# Designing a nanobody against a Salegentibacter plasmid stabilization protein

The target, a plasmid stabilization protein from Salegentibacter: MAKDKPGAARKFKTDLLSEIRKISDYPYSFRPSIYFENENIREMIFKGYVIIFRIDSENKLILVFALLKHEDFPQ

The starting nanobody, numbered sequentially rather than by an antibody scheme: QVQLVESGGGLVQAGGSLRLSCAASGFTFSRYVIYWYRQAPGKEREWVAAIIPEFDITEYADSVKGRFTISRDNAKNTVYLQMNSLKPEDTAVYYCYVFVRRDYWGQGTQVTVSA

Here is the predicted structure of the unmutated complex.
């Protein structure tokens, strides 16, 4: 193995934060969550995780609140 | 049901340290972003720090970077806020927060930093 696990974990964090930054640019371009009955709750897929965030337009905030796998979604 | 209970607040002199705890239950602790917020008298509640417990991914407000450290113990479903080099402007009620279909706030713990 040319790279060990500490380096891969650091890259995972860096890539995740970069993807999260894209949310603030165009938050409504991401799909609404079918599991949360709220048009302001959106999803982004990242490396087997579903990153879930809430758009609060009134306070100009985007809240990333969960990183879930498919089996973690409520019915 | 989701429950958050803060503890560890108190009175401390400037330059001192405190460690806050947030015991969490009623949701999948490792998968949700856990936040610390604070509210000083007469001010709006402000974000302090956040953690994704599964990955130990942390972020801080600029005003506390280098002085505060957020951490967790996944076995105890507990988030900590280690506050060092405390200043009078850190005086506030500190809250932990999670969003699980709705907002959940702890009851808060008072931190008072005297000059």
């Amino acid at each position: 193995m040319a790279k060990d696990k500490p380096g891969a974990a650091r890259k995972f964090k860096t890539d995740l934060l970069s993807e999260i930054r894209k949310i603030s640019d165009y938050p409504y371009s991401f799909r609404p969550s079918i599991y949360f009955e709220n048009e302001n709750i959106r999803e982004m897929i990242f490396k087997g995780y579903v990153i879930i965030f809430r758009i609060d337009s009134e306070n100009k905030l985007i809240l990333v609140f969960a990183l879930l796998k498919h089996e973690d979604f409520p019915q | 049901q989701v429950q958050l209970v803060e503890s560890g607040g108190g009175l401390v002199q400037a330059g001192g340290s405190l460690r806050l705890s947030c015991a969490a239950s009623g949701f999948t602790f490792s998968r949700y972003v856990i936040y610390w917020y604070r509210q000083a008298p007469g001010k709006e509640r402000e974000w302090v720090a956040a953690i994704i417990p599964e990955f130990d991914i942390t972020e801080y407000a600029d005003s506390v970077k280098g002085r505060f450290t957020i951490s967790r113990d996944n076995a105890k479903n507990t988030v900590y806020l280690q506050m060092n080099s405390l200043k009078p402007e850190d005086t506030a009620v500190y809250y932990c927060y999670v969003f699980v279909r709705r907002d959940y706030w702890g009851q808060g713990t008072q931190v008072t930093v005297s000059a």

All structures and effects on binding described here were predicted computationally, not measured.

## Step 1: R31T, Y32R and I52F

In the binder's CDR1, R31 formed a backbone hydrogen bond with target L67 and a salt bridge with D72, and touched L68 and K69. Binder Y32 lay against target F65, A66 and L68, while I52 in CDR2 met L67.

The calculation favored these mutations, and they were carried forward. T31 kept the backbone bond and L68, R32 retained F65 and A66, and F52 reached target I20 and V64. Fuller hydrophobic packing and relief of repulsion from K69 may have outweighed the lost salt bridge.

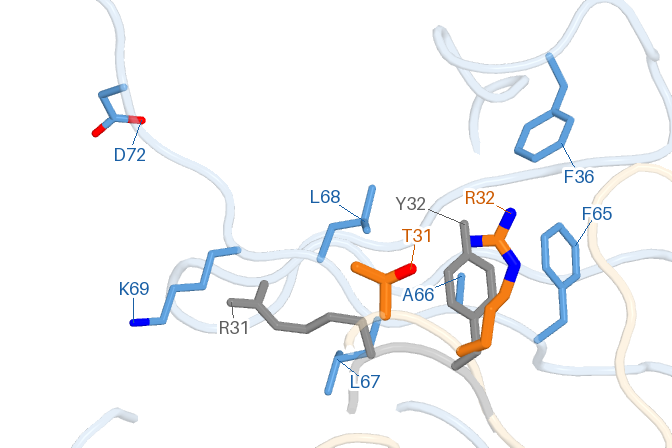
R31T and Y32R near target F65, A66, L67, L68, K69 and D72, with old side chains gray, new ones orange and target residues blue. In every panel, a dashed line is a polar contact in that particular model; the description keeps to bonds found in a majority of the models.

## Step 2: Y35S, E59K and D103I

Binder Y35 touched target L63 and hydrogen-bonded to the V64 backbone. Binder E59 grazed target L17, and D103 in CDR3 formed a salt bridge with target R54.

The variant underperformed badly in silico and was discarded. It could not be placed reliably on the target. Serine is probably too short to replace Y35 and isoleucine cannot form a salt bridge, but no single cause was isolated.

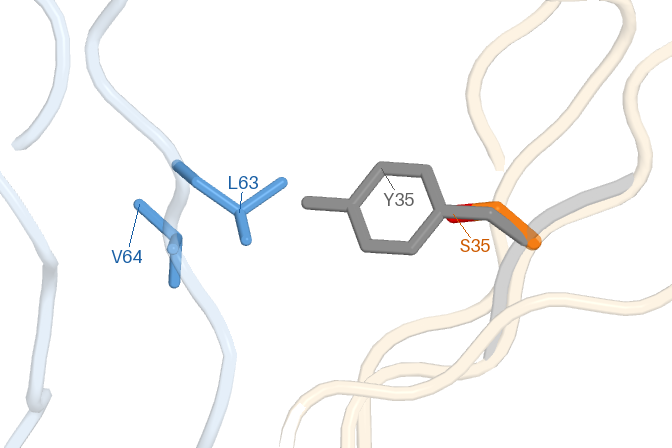
Y35S, laid onto the earlier design's pose, beside target L63 and V64.

## Step 3: E54L and F55V

In the binder's CDR2, E54 hydrogen-bonded to target Y49, and F55 rested against F12, Y49 and L67.

This pair outperformed the best design so far in silico and replaced it. L54 nestled against target Y49, L67 and L68, while V55 kept F12 and Y49. Elsewhere, binder E59 gained contact with target L17, and Y97 lost a hydrogen bond to target R54. Leucine plausibly suited this nonpolar patch better than a charged carboxylate.

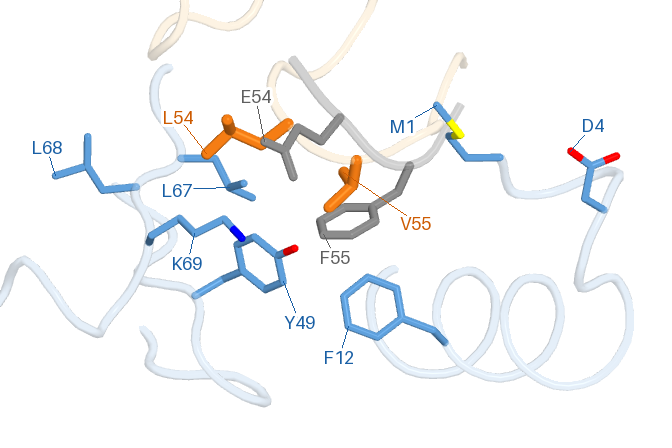
E54L and F55V near target F12, Y49, L67 and L68.

## Step 4: T31S, F52I and I57V

Binder T31 contacted target L67 and L68, F52 touched I20 and V64, and I57 lay against K13 and L16.

The calculation strongly disfavored the set, which was dropped. S31 preserved its contacts, but I52 traded target I20 and V64 for L67, and V57 lost L16. The smaller side chains probably left the hydrophobic interface underfilled.

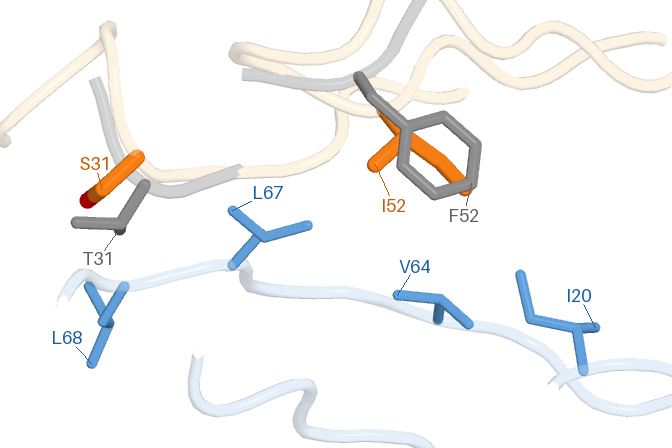
T31S and F52I with target I20, V64, L67 and L68.

## Step 5: R32T and Y97G

Binder R32 leaned on target F65 and A66, and Y97 in CDR3 covered L63.

In silico, this variant fell far below the best design so far and was rejected. No dependable binding mode emerged. Glycine may have left target L63 uncovered or loosened the binder's own structure, although R32T could also have contributed.

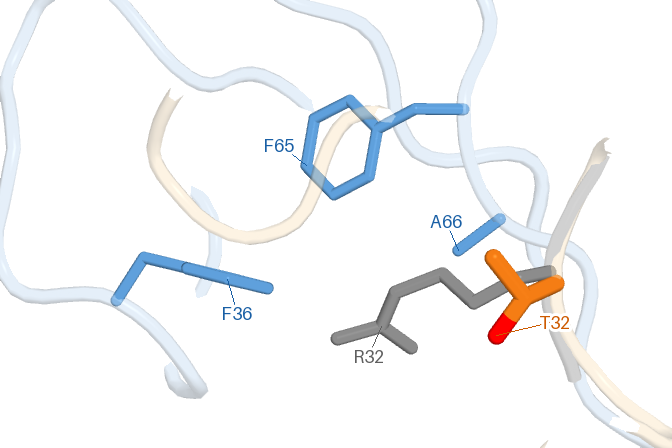
R32T, superimposed on the earlier design's pose, near target F36, F65 and A66.

## Step 6: T31S, P53I and V55F

Binder T31 still met target L67 and L68. In CDR2, P53 touched target L67, and V55 touched F12 and Y49.

The combination was disfavored by the calculation and set aside. S31 lost target L68, I53 made no lasting contact, and binder I57 slipped away from L16. F55 added L67 and binder Y97 regained its bond to target R54, but these gains apparently did not offset the lost packing.

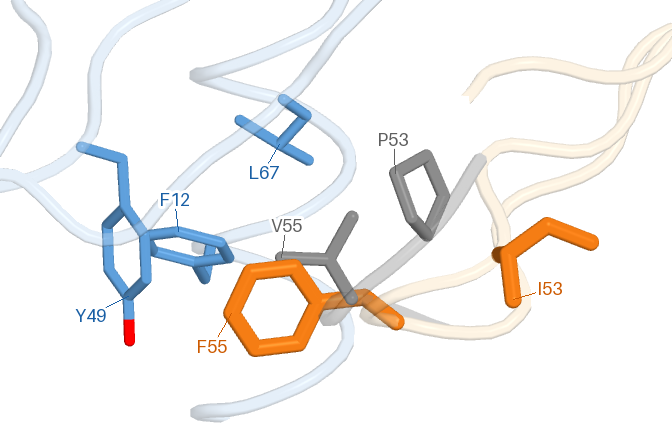
P53I and V55F near target F12, Y49 and L67.

## Step 7: F99Y

F99, in the binder's CDR3, sat against target R54, L63 and F65.

Tyrosine underperformed in silico, so phenylalanine stayed. Y99 touched the same three residues, leaving the contacts uninformative. Its hydroxyl may have been costly to bury without a hydrogen-bonding partner.

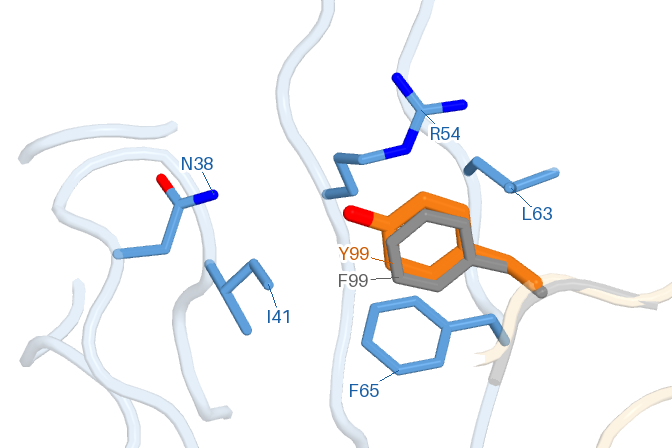
F99Y beside target I41, R54, L63 and F65.

## Step 8: T31V and F99M

Binder T31 held its backbone bond to target L67 and touched L68, while F99 contacted R54, L63 and F65.

The calculation favored this pair, making it the best design so far. V31 kept the backbone bond and touched target P74 in place of L68. M99 retained all three neighbors, while binder R32 drew back from target F65 and A66. Valine's nonpolar surface or methionine's flexibility may have improved the fit, but their effects were not separated.

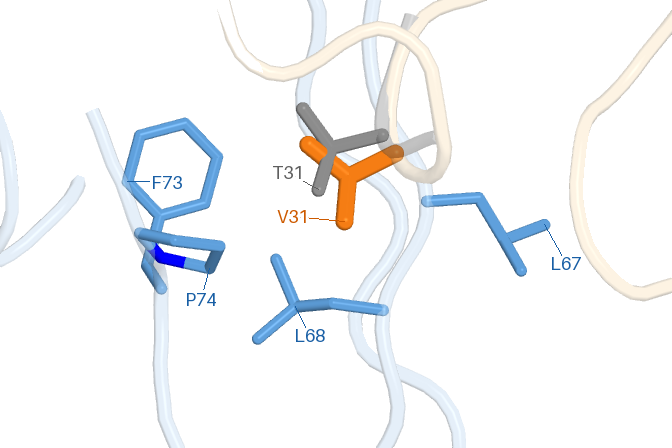
T31V near target L67, L68, F73 and P74.

## Step 9: P53V

P53, in the binder's CDR2, rested on target L67.

Valine outperformed proline in silico and was kept. V53 had no persistent target contact itself. However, binder V33 gained target A66, I57 exchanged L16 for F12, and T58 formed a backbone hydrogen bond to K13. Replacing the rigid proline may have let the loop settle differently. Isoleucine had been tried here only alongside other mutations, so whether it could do the same remained unknown.

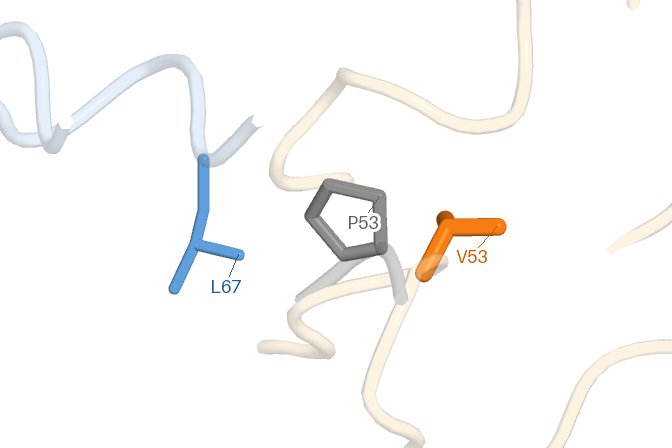
P53V beside target L67.

## Step 10: V31Y and D103G

In the best design so far, binder V31 touched target L68 and F73 and kept its backbone bond to L67. Binder D103 paired with target R54.

These mutations were heavily disfavored by the calculation and were not retained. Y31 lost target F73, G103 could not form the salt bridge, and binder R101 lost target F36. Removing the charge pair may have unsettled CDR3, though a poor fit of the bulky tyrosine was also possible.

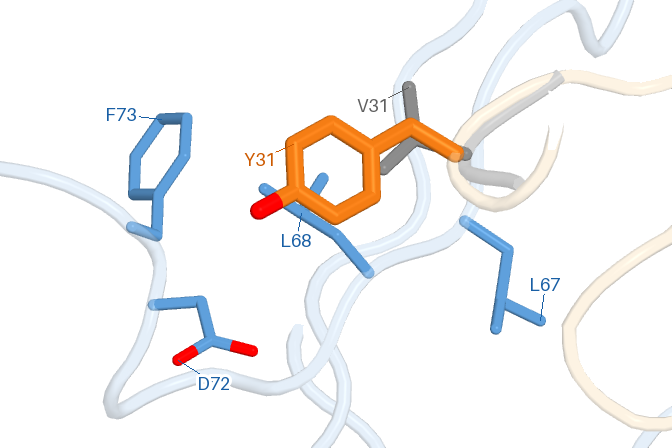
V31Y with target L67, L68, D72 and F73.

## Step 11: V31R and Y97S

Binder V31 lay among target L67, L68 and F73, and Y97 contacted L63.

The variant underperformed by a wide margin in silico and was abandoned. Its position on the target was uncertain. The starting design had accommodated R31, so suspicion fell more on losing the Y97 ring, as in step 5, although neither step changed Y97 alone.

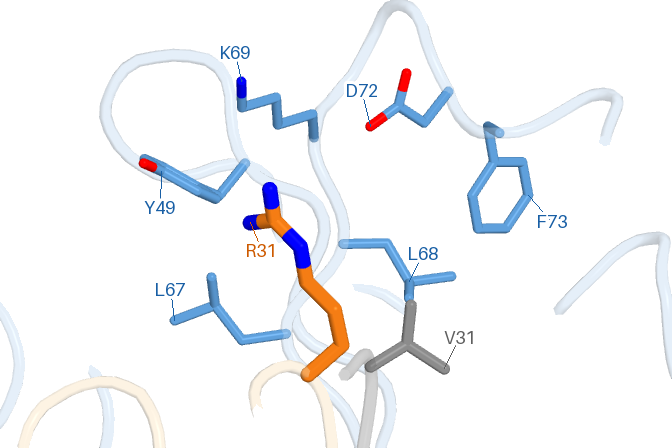
V31R near target L67, L68, K69, D72 and F73.

## Step 12: D56T

D56, in the binder's CDR2, only brushed target K5.

The calculation disfavored threonine, and aspartate remained. T56 made no consistent target contact. Aspartate may have offered a weak attraction to the lysine or supported the loop's shape, but so faint a contact explained little.

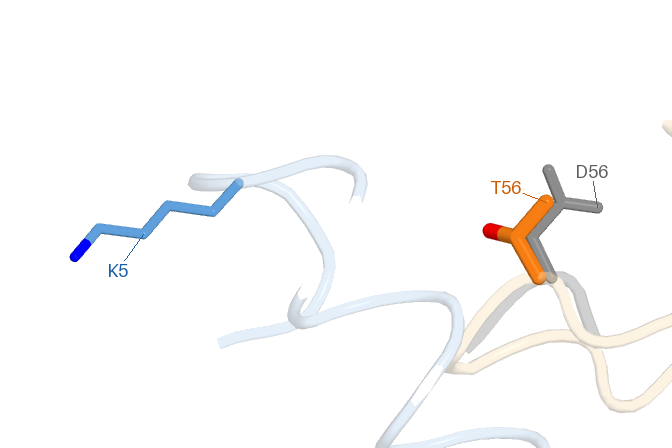
D56T near target K5.

## Step 13: L54E and M99F

Binder L54 touched target Y49, L67 and L68, and M99 touched R54, L63 and F65. Both mutations restored starting residues.

This double reversion underperformed in silico, so L54 and M99 stayed. E54 kept only target L67, whereas F99 matched methionine's contacts. The thinner packing suggested, as in step 3, that binder position 54 was better filled by a nonpolar residue.

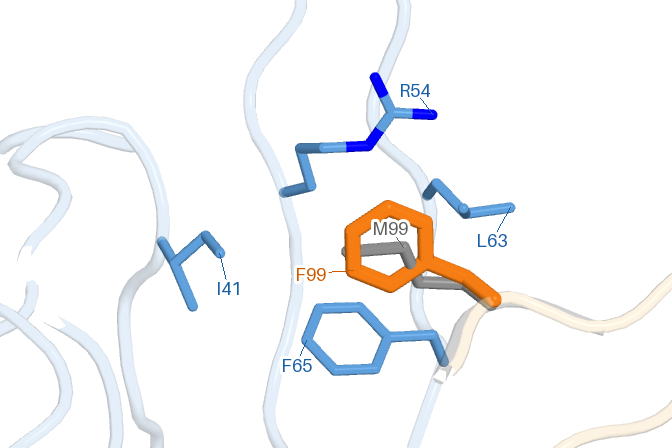
M99F beside target I41, R54, L63 and F65.

## Step 14: F52Y, D56S and I57L

Within the binder's CDR2, F52 contacted target I20, V64 and L67, D56 lay at the fringe of K5, and I57 met F12 and K13.

The calculation strongly disfavored the trio, and it was discarded. The prediction gave no trustworthy arrangement of the complex. A hydroxyl among F52's nonpolar neighbors could have been disruptive, as could the lost charge at 56 or the altered branching at 57.

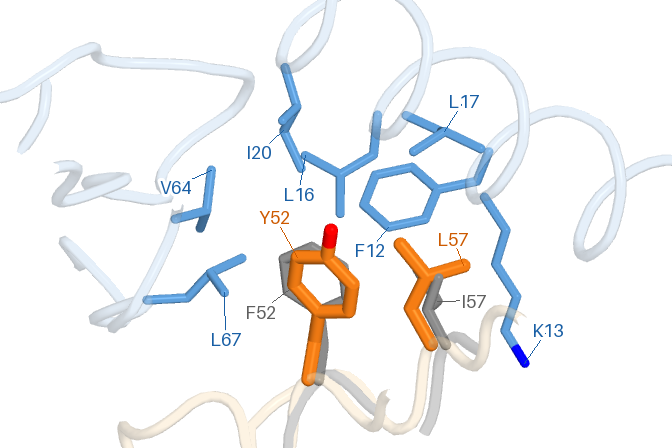
F52Y and I57L near target F12, K13, I20, V64 and L67.

## Step 15: I57W and E59W

Binder I57 rested against target F12 and K13, and E59 against L17, all on a target helix.

In silico, the double tryptophan variant greatly underperformed the best design so far and was rejected. It found no well-defined position on the target. Two large rings may have been more than the space beside this helix could hold.

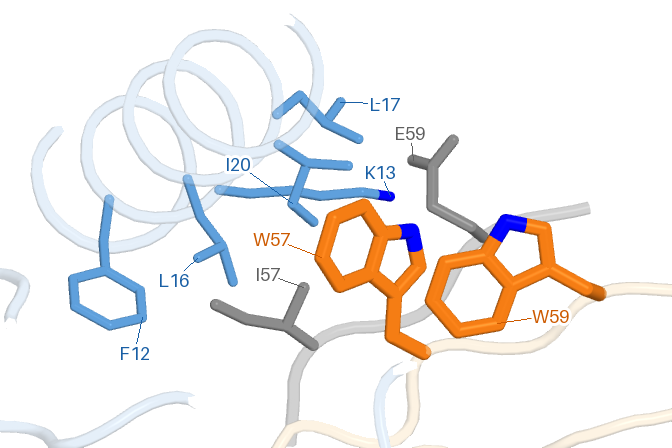
I57W and E59W beside target F12, K13, L16, L17 and I20.

## Step 16: R32Y and F52D

Binder R32 made only glancing contact with target F65, A66 and F73, while F52 lay against I20, V64 and L67.

The pair was sharply disfavored by the calculation and dropped. The complex could not be modelled with confidence. Because the starting design had tolerated Y32, the likelier cause was aspartate, which replaced a hydrophobic ring with a charge facing nonpolar residues.

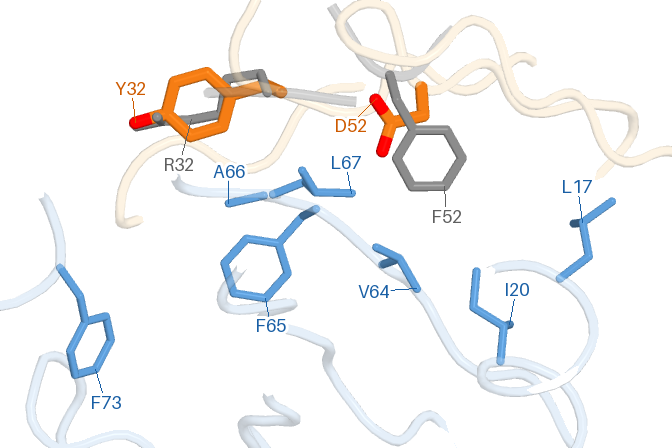
R32Y and F52D near target I20, V64, F65, A66, L67 and F73.

## Step 17: Y35H and R101Y

Binder Y35 touched target L63 and hydrogen-bonded to the V64 backbone. R101, in CDR3, lay against target F36.

This variant underperformed in silico and was not adopted. H35 preserved both interactions, but Y101 only skimmed F36. Binder I57 gained target L17, while T58 lost its backbone bond to K13. These small losses may have accounted for the decline.

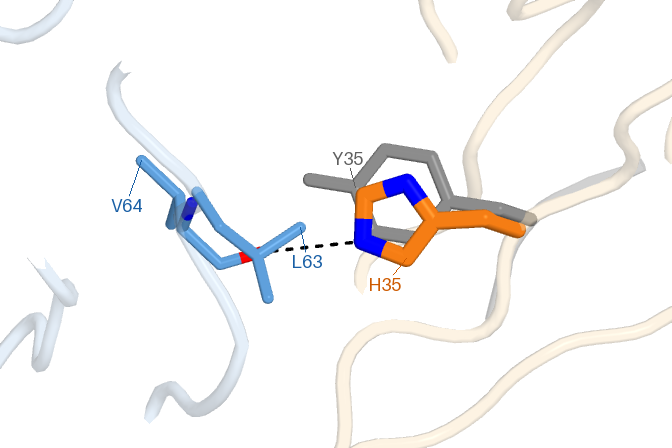
Y35H beside target L63 and V64.

## The final design and what the target wants

The design from step 9 was the best overall. It carried R31V, Y32R, I52F, P53V, E54L, F55V and F99M, far outperformed the starting nanobody in silico, and had a confidently predicted interface.

Its sequence: QVQLVESGGGLVQAGGSLRLSCAASGFTFSVRVIYWYRQAPGKEREWVAAIFVLVDITEYADSVKGRFTISRDNAKNTVYLQMNSLKPEDTAVYYCYVMVRRDYWGQGTQVTVSA

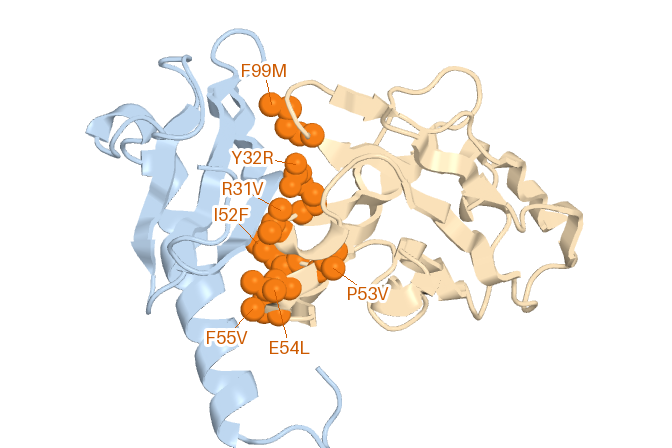
The final complex, with the target pale blue, the binder pale orange and side chains that differ from the start as orange spheres.

The predictions favored a binder that paired with the target strand from L63 to L68 and covered the surrounding hydrophobic surface. Binder V31 and V33 supplied backbone hydrogen bonds to target L67 and F65, and Y35 bonded to the V64 backbone. Position 31 did best with a compact nonpolar side chain.

In CDR2, the predictions favored phenylalanine at 52 against target I20, V64 and L67, valine rather than proline at 53, and aliphatic residues at 54 and 55 against target Y49 and L67. They also favored keeping D56, and I57 beside target F12 and K13. In CDR3, the favored arrangement had Y97 over target L63, a hydrophobic M99, R101 against target F36 and D103 paired with target R54.

The calculation disfavored a hydroxyl on the ring at binder position 99, and variants that put polar groups at 52, sharply shrank Y35 or Y97, removed the D103 charge or placed tryptophans at 57 and 59. Most of these mutations were tested in combination, so their individual effects on predicted binding remained inferences.